Designing a nanobody against a winged helix-turn-helix domain-containing protein

Target sequence: MNQNQQILNYMLEGNKITPLEALQKFNCLRLGARIWDLEKEYPALKIKHDLIEVESGKHVAEYSIEDLTLLLRSKTCK

Starting nanobody, numbered sequentially along the chain: EVQLQASGGGLVQAGGSLRLSCAASGRTSSIAVTAWFRQAPGKEREFVTAIQSRGGKTSYTDSVKGRFTISRDNAKNTVYLEMNSLKPEDTAVYYCATWTSSSGGRLPIGDLISYWGQGTQVTVSS

The predicted pose of the binder on its target:
Amino acid sequence: MNQNQQILNYMLEGNKITPLEALQKFNCLRLGARIWDLEKEYPALKIKHDLIEVESGKHVAEYSIEDLTLLLRSKTCK
Amino acid sequence: EVQLQASGGGLVQAGGSLRLSCAASGRTSSIAVTAWFRQAPGKEREFVTAIQSRGGKTSYTDSVKGRFTISRDNAKNTVYLEMNSLKPEDTAVYYCATWTSSSGGRLPIGDLISYWGQGTQVTVSS
């Protein structure tokens, strides 16, 4: 499973992800680029882009799945 | 590896309520998302609602917002669909489905596994 799929699955499980978590969990140095890849590969995927403030006063990105409706409607029956 | 049992359907008058259950067994720890779909006679299967396994985030199709509520009981590995203010156009066979993920990186991104339960009939009379 490549980094794009690891990050997608992590978010599909209901998790939010920051660059630090992506590095720690998936050895991913460029989370923003992976999010952009996912948005291109899955145009119906609604990924929420948040900026959160950390203790240093800096802002970091936090990503999560916003809307599963469009992604899920393409799944077929048994 | 995952088996789903949908239940709770029936006949109800317009304005009434029903609660559907989707009980999961097998490798339930791999379930990422559980969803309800429905199929009315002569129509394509359509998405109704979904709940993510962690965090409990929910999604609803517009036609059921405010009337339907999806929830999980982790102890029973069961997802519920509470349907209120039912309308004749809600008449359909309702299916629950799960998408699972593999931990680790061995599968291509498009290989989320889906499992489907048997349908349960919901009939809303006017």

All structures and outcomes here are computed predictions, and none has been checked at the bench.

Design 1. With L107S, in the binder's CDR3, predicted binding stays put. The substitution swaps a hydrophobic side chain for a small hydroxyl. Neither the starting nanobody nor this variant settles into a reliable position on the target, so there are no contacts to compare. The starting sequence remains the current lead.

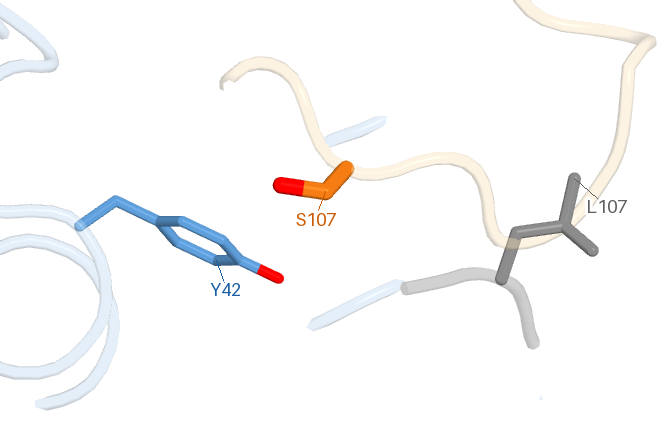
L107S near target Tyr42, with the old binder overlaid on the new pose; in the close-ups, the old side chain is gray, the new one orange and target residues blue. The close-ups each come from a single predicted structure, whose polar contacts are dashed; only those that persist from model to model count as bonds in the text.

Design 2. Given P108R, the binder will likely bind the target no differently. Arginine frees the CDR3 backbone from proline's ring and adds a positive charge, but the model still cannot place the binder with any certainty. Pro108 stays.

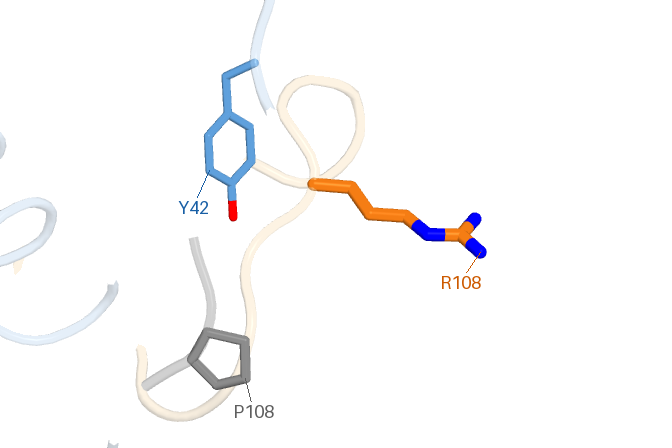
P108R near target Tyr42, with the old binder overlaid on the new pose.

Design 3. The S59R variant is predicted to be a weaker binder than the current lead. A long, charged side chain may be hard to accommodate at this small CDR2 position, although without a dependable structure for either version that is only a guess. Ser59 is kept.

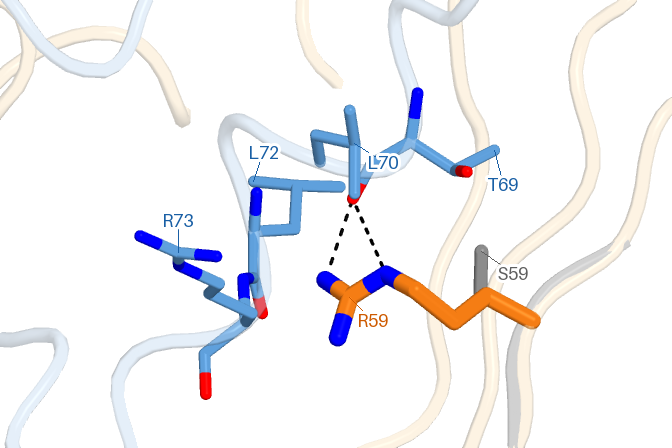
S59R beside target Thr69, Leu70, Leu72 and Arg73, with the old binder overlaid on the new pose.

Design 4. Were the binder to take on K57R, the expected result would be no real change in binding. This conservative CDR2 substitution preserves the positive charge, and the binding arrangement remains unresolved. The lead keeps Lys57.

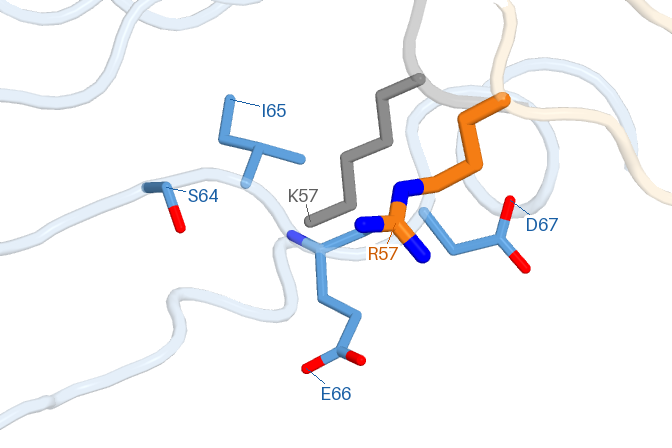
K57R beside target Ser64, Ile65, Glu66 and Asp67.

Design 5. With L107Y, binding is expected to stay level with the current lead. An aromatic ring at this CDR3 position does no more than serine did to give the binder a defined place on the target, and it is not carried forward.

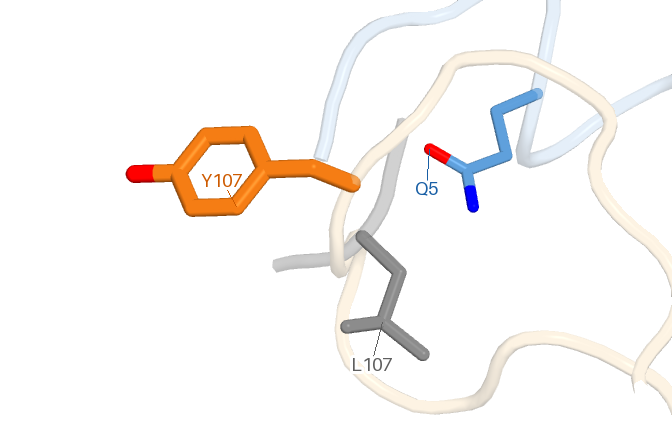
L107Y near target Gln5.

Design 6. Next comes I109E, and modelled binding holds steady. Replacing a branched hydrophobic residue with an acid changes the chemistry of CDR3 considerably, yet the complex is as uncertain as before. Ile109 stays.

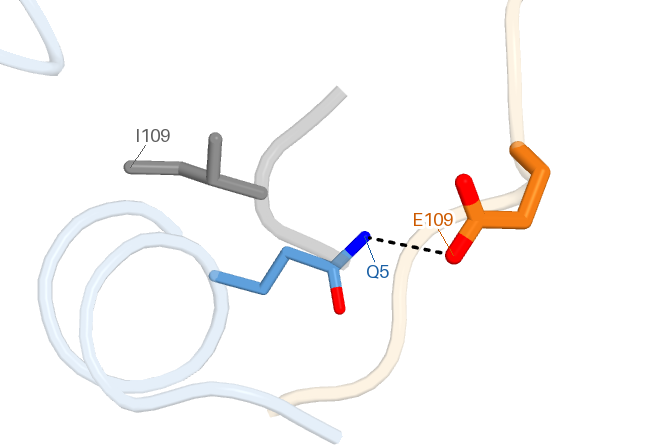
I109E near target Gln5, with the old binder overlaid on the new pose.

Design 7. With A35R, predicted binding goes down. The substitution puts a bulky, charged group in place of a methyl at the end of the binder's CDR1. Crowding is plausible, but there are no trustworthy contacts to confirm it, and Ala35 is retained.

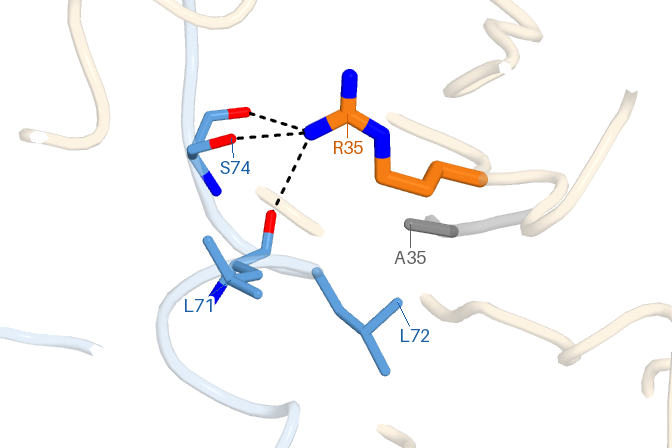
A35R beside target Leu71, Leu72 and Ser74.

Design 8. Given A32L, the binder will likely bind the target far better. A well-defined complex now appears, with Leu32 of CDR1 resting against target Asn9, Leu12 and Glu13, all on one helix. Leucine reaches farther than alanine and can cover both a hydrophobic neighbor and the carbon portions of polar side chains, which probably gives the binder an anchor. The A32L variant becomes the current lead.

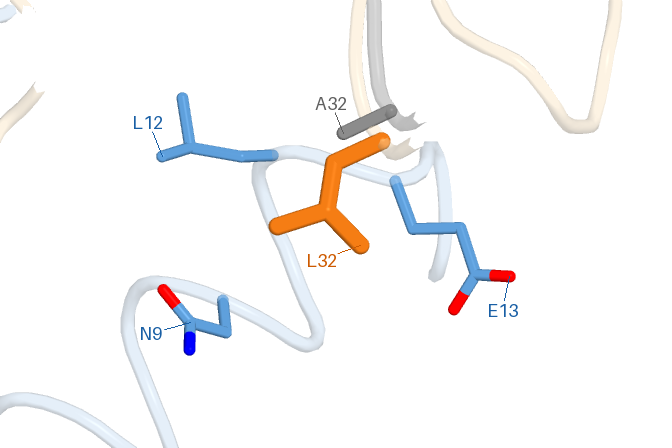
A32L beside target Asn9, Leu12 and Glu13.

Design 9. The L107F variant is predicted to bind much like the current lead. In the lead, binder Leu107 lies against target Tyr42 and hydrogen-bonds to it through the backbone. Phe107 makes no lasting contact, and binder Ile109 also lets go of target Tyr42 and Leu71. Since these losses cost so little, this set of CDR3 contacts seems dispensable. The lead is unchanged.

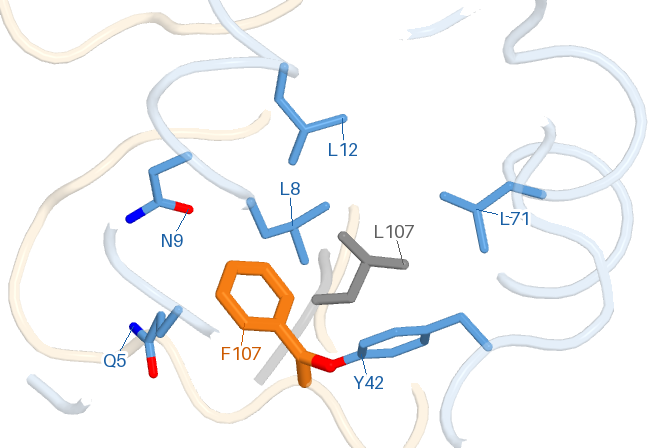
L107F with target Gln5, Leu8, Asn9, Leu12, Tyr42 and Leu71.

Design 10. Were the binder to take on L32Q, the predicted result would be a large loss of binding. The CDR1 contacts with target Asn9, Leu12 and Glu13 give way to a complex the model can no longer define. Glutamine is roughly leucine's size but ends in a polar amide. Taken with the alanine result, this suggests that position 32 needs both reach and hydrophobic character. Leu32 stays.

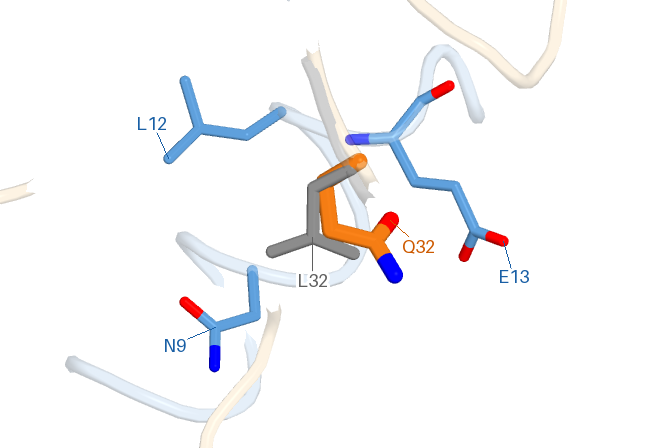
L32Q beside target Asn9, Leu12 and Glu13, with the variant overlaid on the earlier design's pose.

Design 11. With G104K, binding is expected to stay level with the current lead. Gly104 in CDR3 only grazes target Gln5, and Lys104 only grazes target Met1. The binder shifts, so that its Ile109 meets target Asn4 and Glu41 and its Gly110 backbone hydrogen-bonds to target Tyr42. Meanwhile, binder Trp99 leaves target Leu12 and Ile109 leaves target Leu71. The gains and losses appear to cancel, and Gly104 is kept.

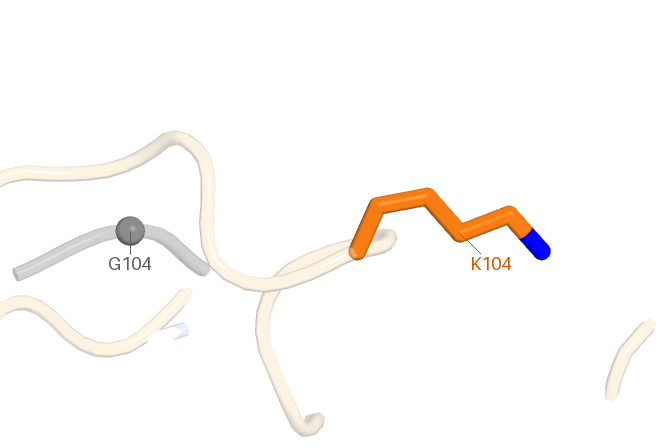
G104K, with the old binder overlaid on the new pose and no target residue close enough to draw.

Design 12. Next is S101T, and modelled binding holds steady. Serine and threonine at this CDR3 position both just brush target Met1 and Asn9, so the extra methyl seems to find little to do. Binder Ile109 loses its contact with target Leu71, again without evident cost. The lead keeps Ser101.

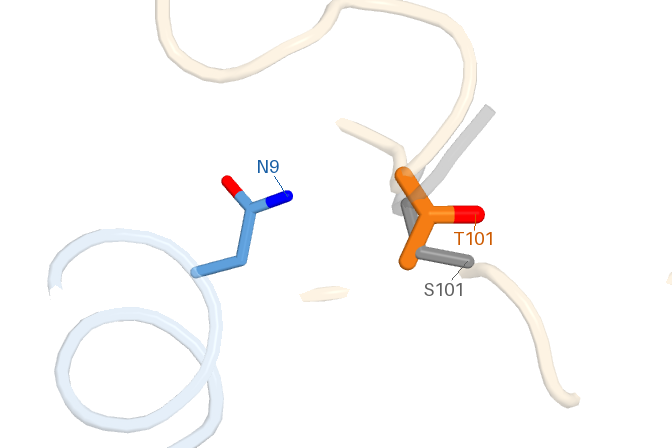
S101T near target Asn9.

Design 13. With G104Y, predicted binding stays put. The tyrosine settles against target Gln5, which the CDR3 glycine hardly reached. An added contact need not be a useful one: covering a polar side chain may return too little to matter. Neither lysine nor tyrosine improves on Gly104, which remains.

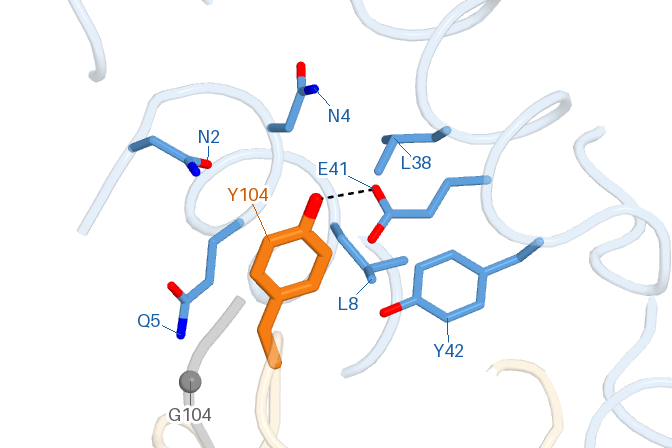
G104Y with target Asn2, Asn4, Gln5, Leu8, Leu38, Glu41 and Tyr42.

Design 14. Given W99F, the binder will likely bind about as well as before. Trp99 in CDR3 sits against target Leu12, whereas the smaller Phe99 sits against target Leu72. Binder Leu112 takes up the Leu12 contact, binder Gln52 meets target Glu13, and the Gly110 backbone bonds to target Tyr42, while Ile109 leaves target Leu71. Either aromatic ring apparently finds a leucine to cover, and Trp99 is retained.

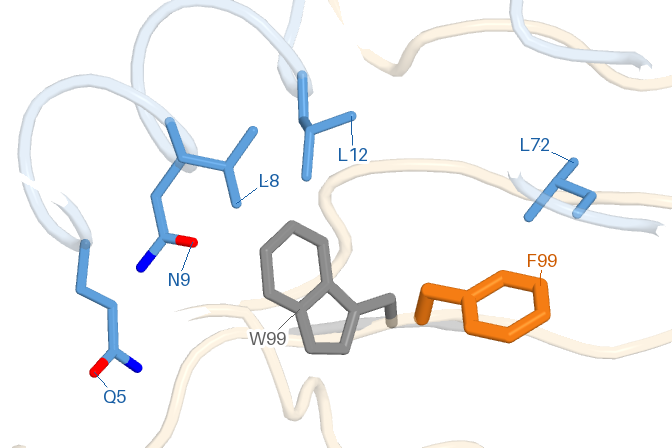
W99F with target Gln5, Leu8, Asn9, Leu12 and Leu72.

Design 15. The S53R variant is predicted to be a stronger binder than the current lead. Ser53 in CDR2 already shares a backbone-to-backbone hydrogen bond with target Glu13. Arginine keeps that bond, lays its long side chain against the glutamate and forms a salt bridge with it. The gain probably comes from adding surface contact and complementary charge to an existing attachment point. The current lead is now A32L/S53R.

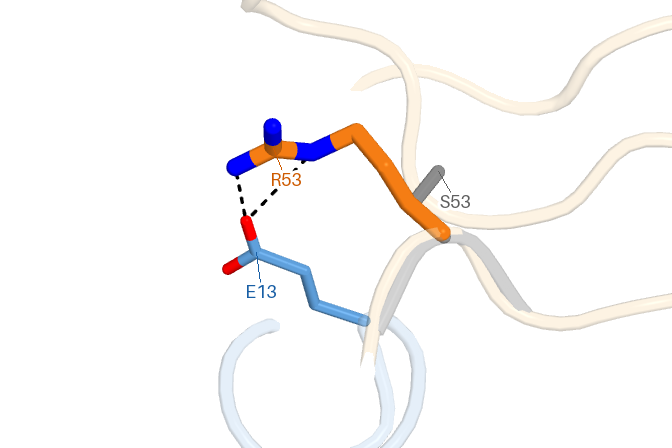
S53R beside target Glu13.

Design 16. Were the binder to take on L107D, the expected result would be improved binding. Leu107 makes only a glancing contact with target Tyr42 in this lead, and Asp107 has no consistent partner at all. However, the binder repositions: framework residues Phe37 and Trp116 meet target Leu72 and Cys77, respectively, and the Gly110 backbone hydrogen-bonds to target Tyr42. The benefit therefore looks indirect, perhaps acting through the shape or charge of CDR3. The current lead becomes A32L/S53R/L107D.

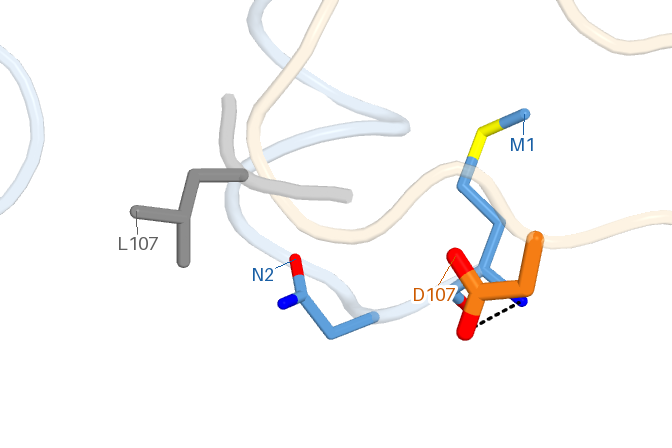
L107D near target Met1 and Asn2, with the old binder overlaid on the new pose.

Design 17. With I109G, binding is expected to decrease relative to the current lead. Ile109 has no persistent target contact in this lead, and Gly109 merely skims target Asn2. Elsewhere, the contact of binder Phe37 with target Leu72 disappears, as does the bond from Gly110 to target Tyr42. Glycine may leave CDR3 too flexible to support that arrangement, a reminder that a residue can matter without touching the target. Ile109 stays.

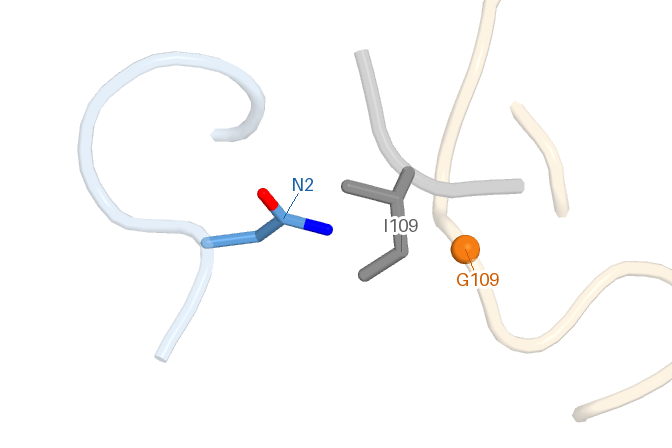
I109G near target Asn2.

Design 18. Next is D107S, and modelled binding drops. Ser107 lightly touches target Gln5, where aspartate had no regular partner, and the backbone of binder Ile109 gains a hydrogen bond to target Tyr42. But binder Phe37 loses target Leu72, and binder Gln52 loses target Leu68. Being small and polar is apparently not enough at position 107. Aspartate's charge may matter, though no direct contact shows why, and Asp107 is kept.

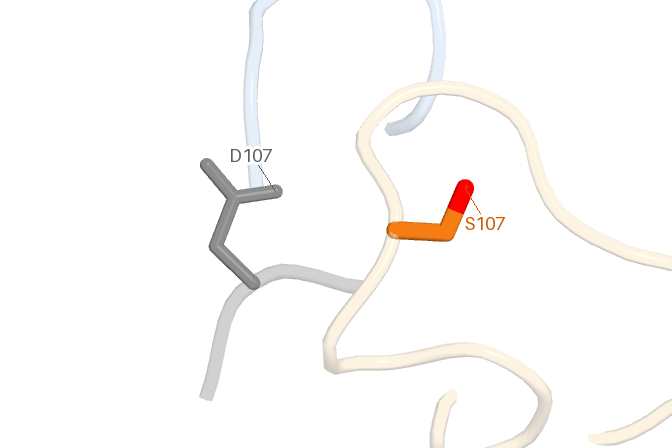
D107S, with the old binder overlaid on the new pose and no target residue close enough to draw.

Design 19. With R53S, predicted binding goes down. The backbone hydrogen bond to target Glu13 survives, but the arginine's side-chain contact is gone. Binder Gln52 picks up a contact with Glu13 and gives up target Leu68. This reversal supports a role for the arginine side chain, even though the salt bridge from design 15 is not evident in the current lead. Arg53 stays.

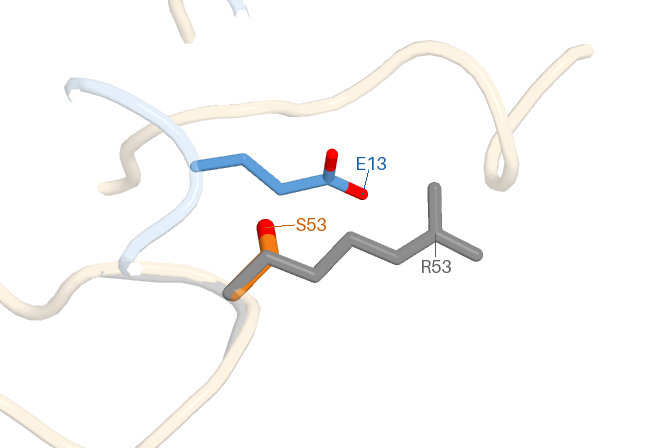
R53S beside target Glu13.

The best design overall is A32L/S53R/L107D. It is predicted to bind far better than the starting nanobody, although its interface is modelled with only moderate confidence.

Final sequence: EVQLQASGGGLVQAGGSLRLSCAASGRTSSILVTAWFRQAPGKEREFVTAIQRRGGKTSYTDSVKGRFTISRDNAKNTVYLEMNSLKPEDTAVYYCATWTSSSGGRDPIGDLISYWGQGTQVTVSS

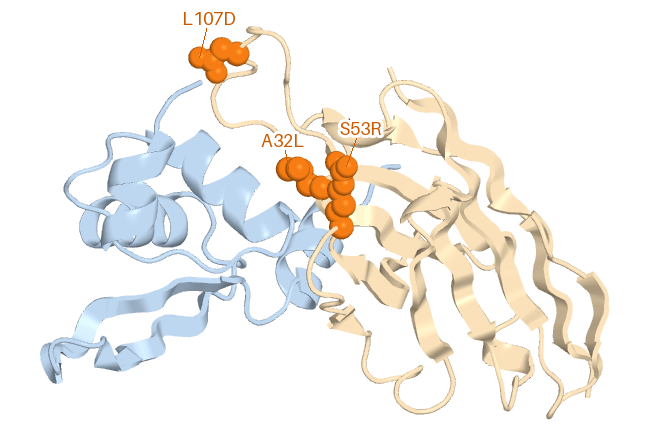
The whole final complex, with the target in pale blue, the binder in pale orange and the side chains that differ from the start as orange spheres.

For this target, the predictions favor above all a hydrophobic side chain of leucine's size at binder position 32, against the helix bearing target Asn9 and Glu13. Next to it, they favor arginine at position 53, whose length and charge suit Glu13. The neighboring CDR2 residues reinforce this patch: Arg54 also bonds backbone to backbone with Glu13, and Gln52 hydrogen-bonds to the backbone of target Met11 and Leu12.

A second patch, around target Leu68 and Leu72, is covered largely by hydrophobic and aromatic side chains. Binder Val33 meets Leu68, while Phe37, Phe47 and Trp99 meet Leu72. Hydrogen bonds border it, from binder Lys57 to the backbone of target Glu66, from Ser59 to target Asp67 and the Leu68 backbone, and from Thr61 to target Arg73. Most of these binder positions were never varied, so their importance is inferred from the structure alone.

In CDR3, the predictions favor aspartate at 107 and isoleucine at 109, apparently for supporting the overall fit, and they accept either tryptophan or phenylalanine at 99. The substitutions tried at 101 and 104 offer no advantage. They argue against alanine or glutamine at 32, serine at 53, leucine or serine at 107, and glycine at 109. Arginine at 35 or 59 is also disfavored, though it was tried only before the binder had a well-defined position on the target.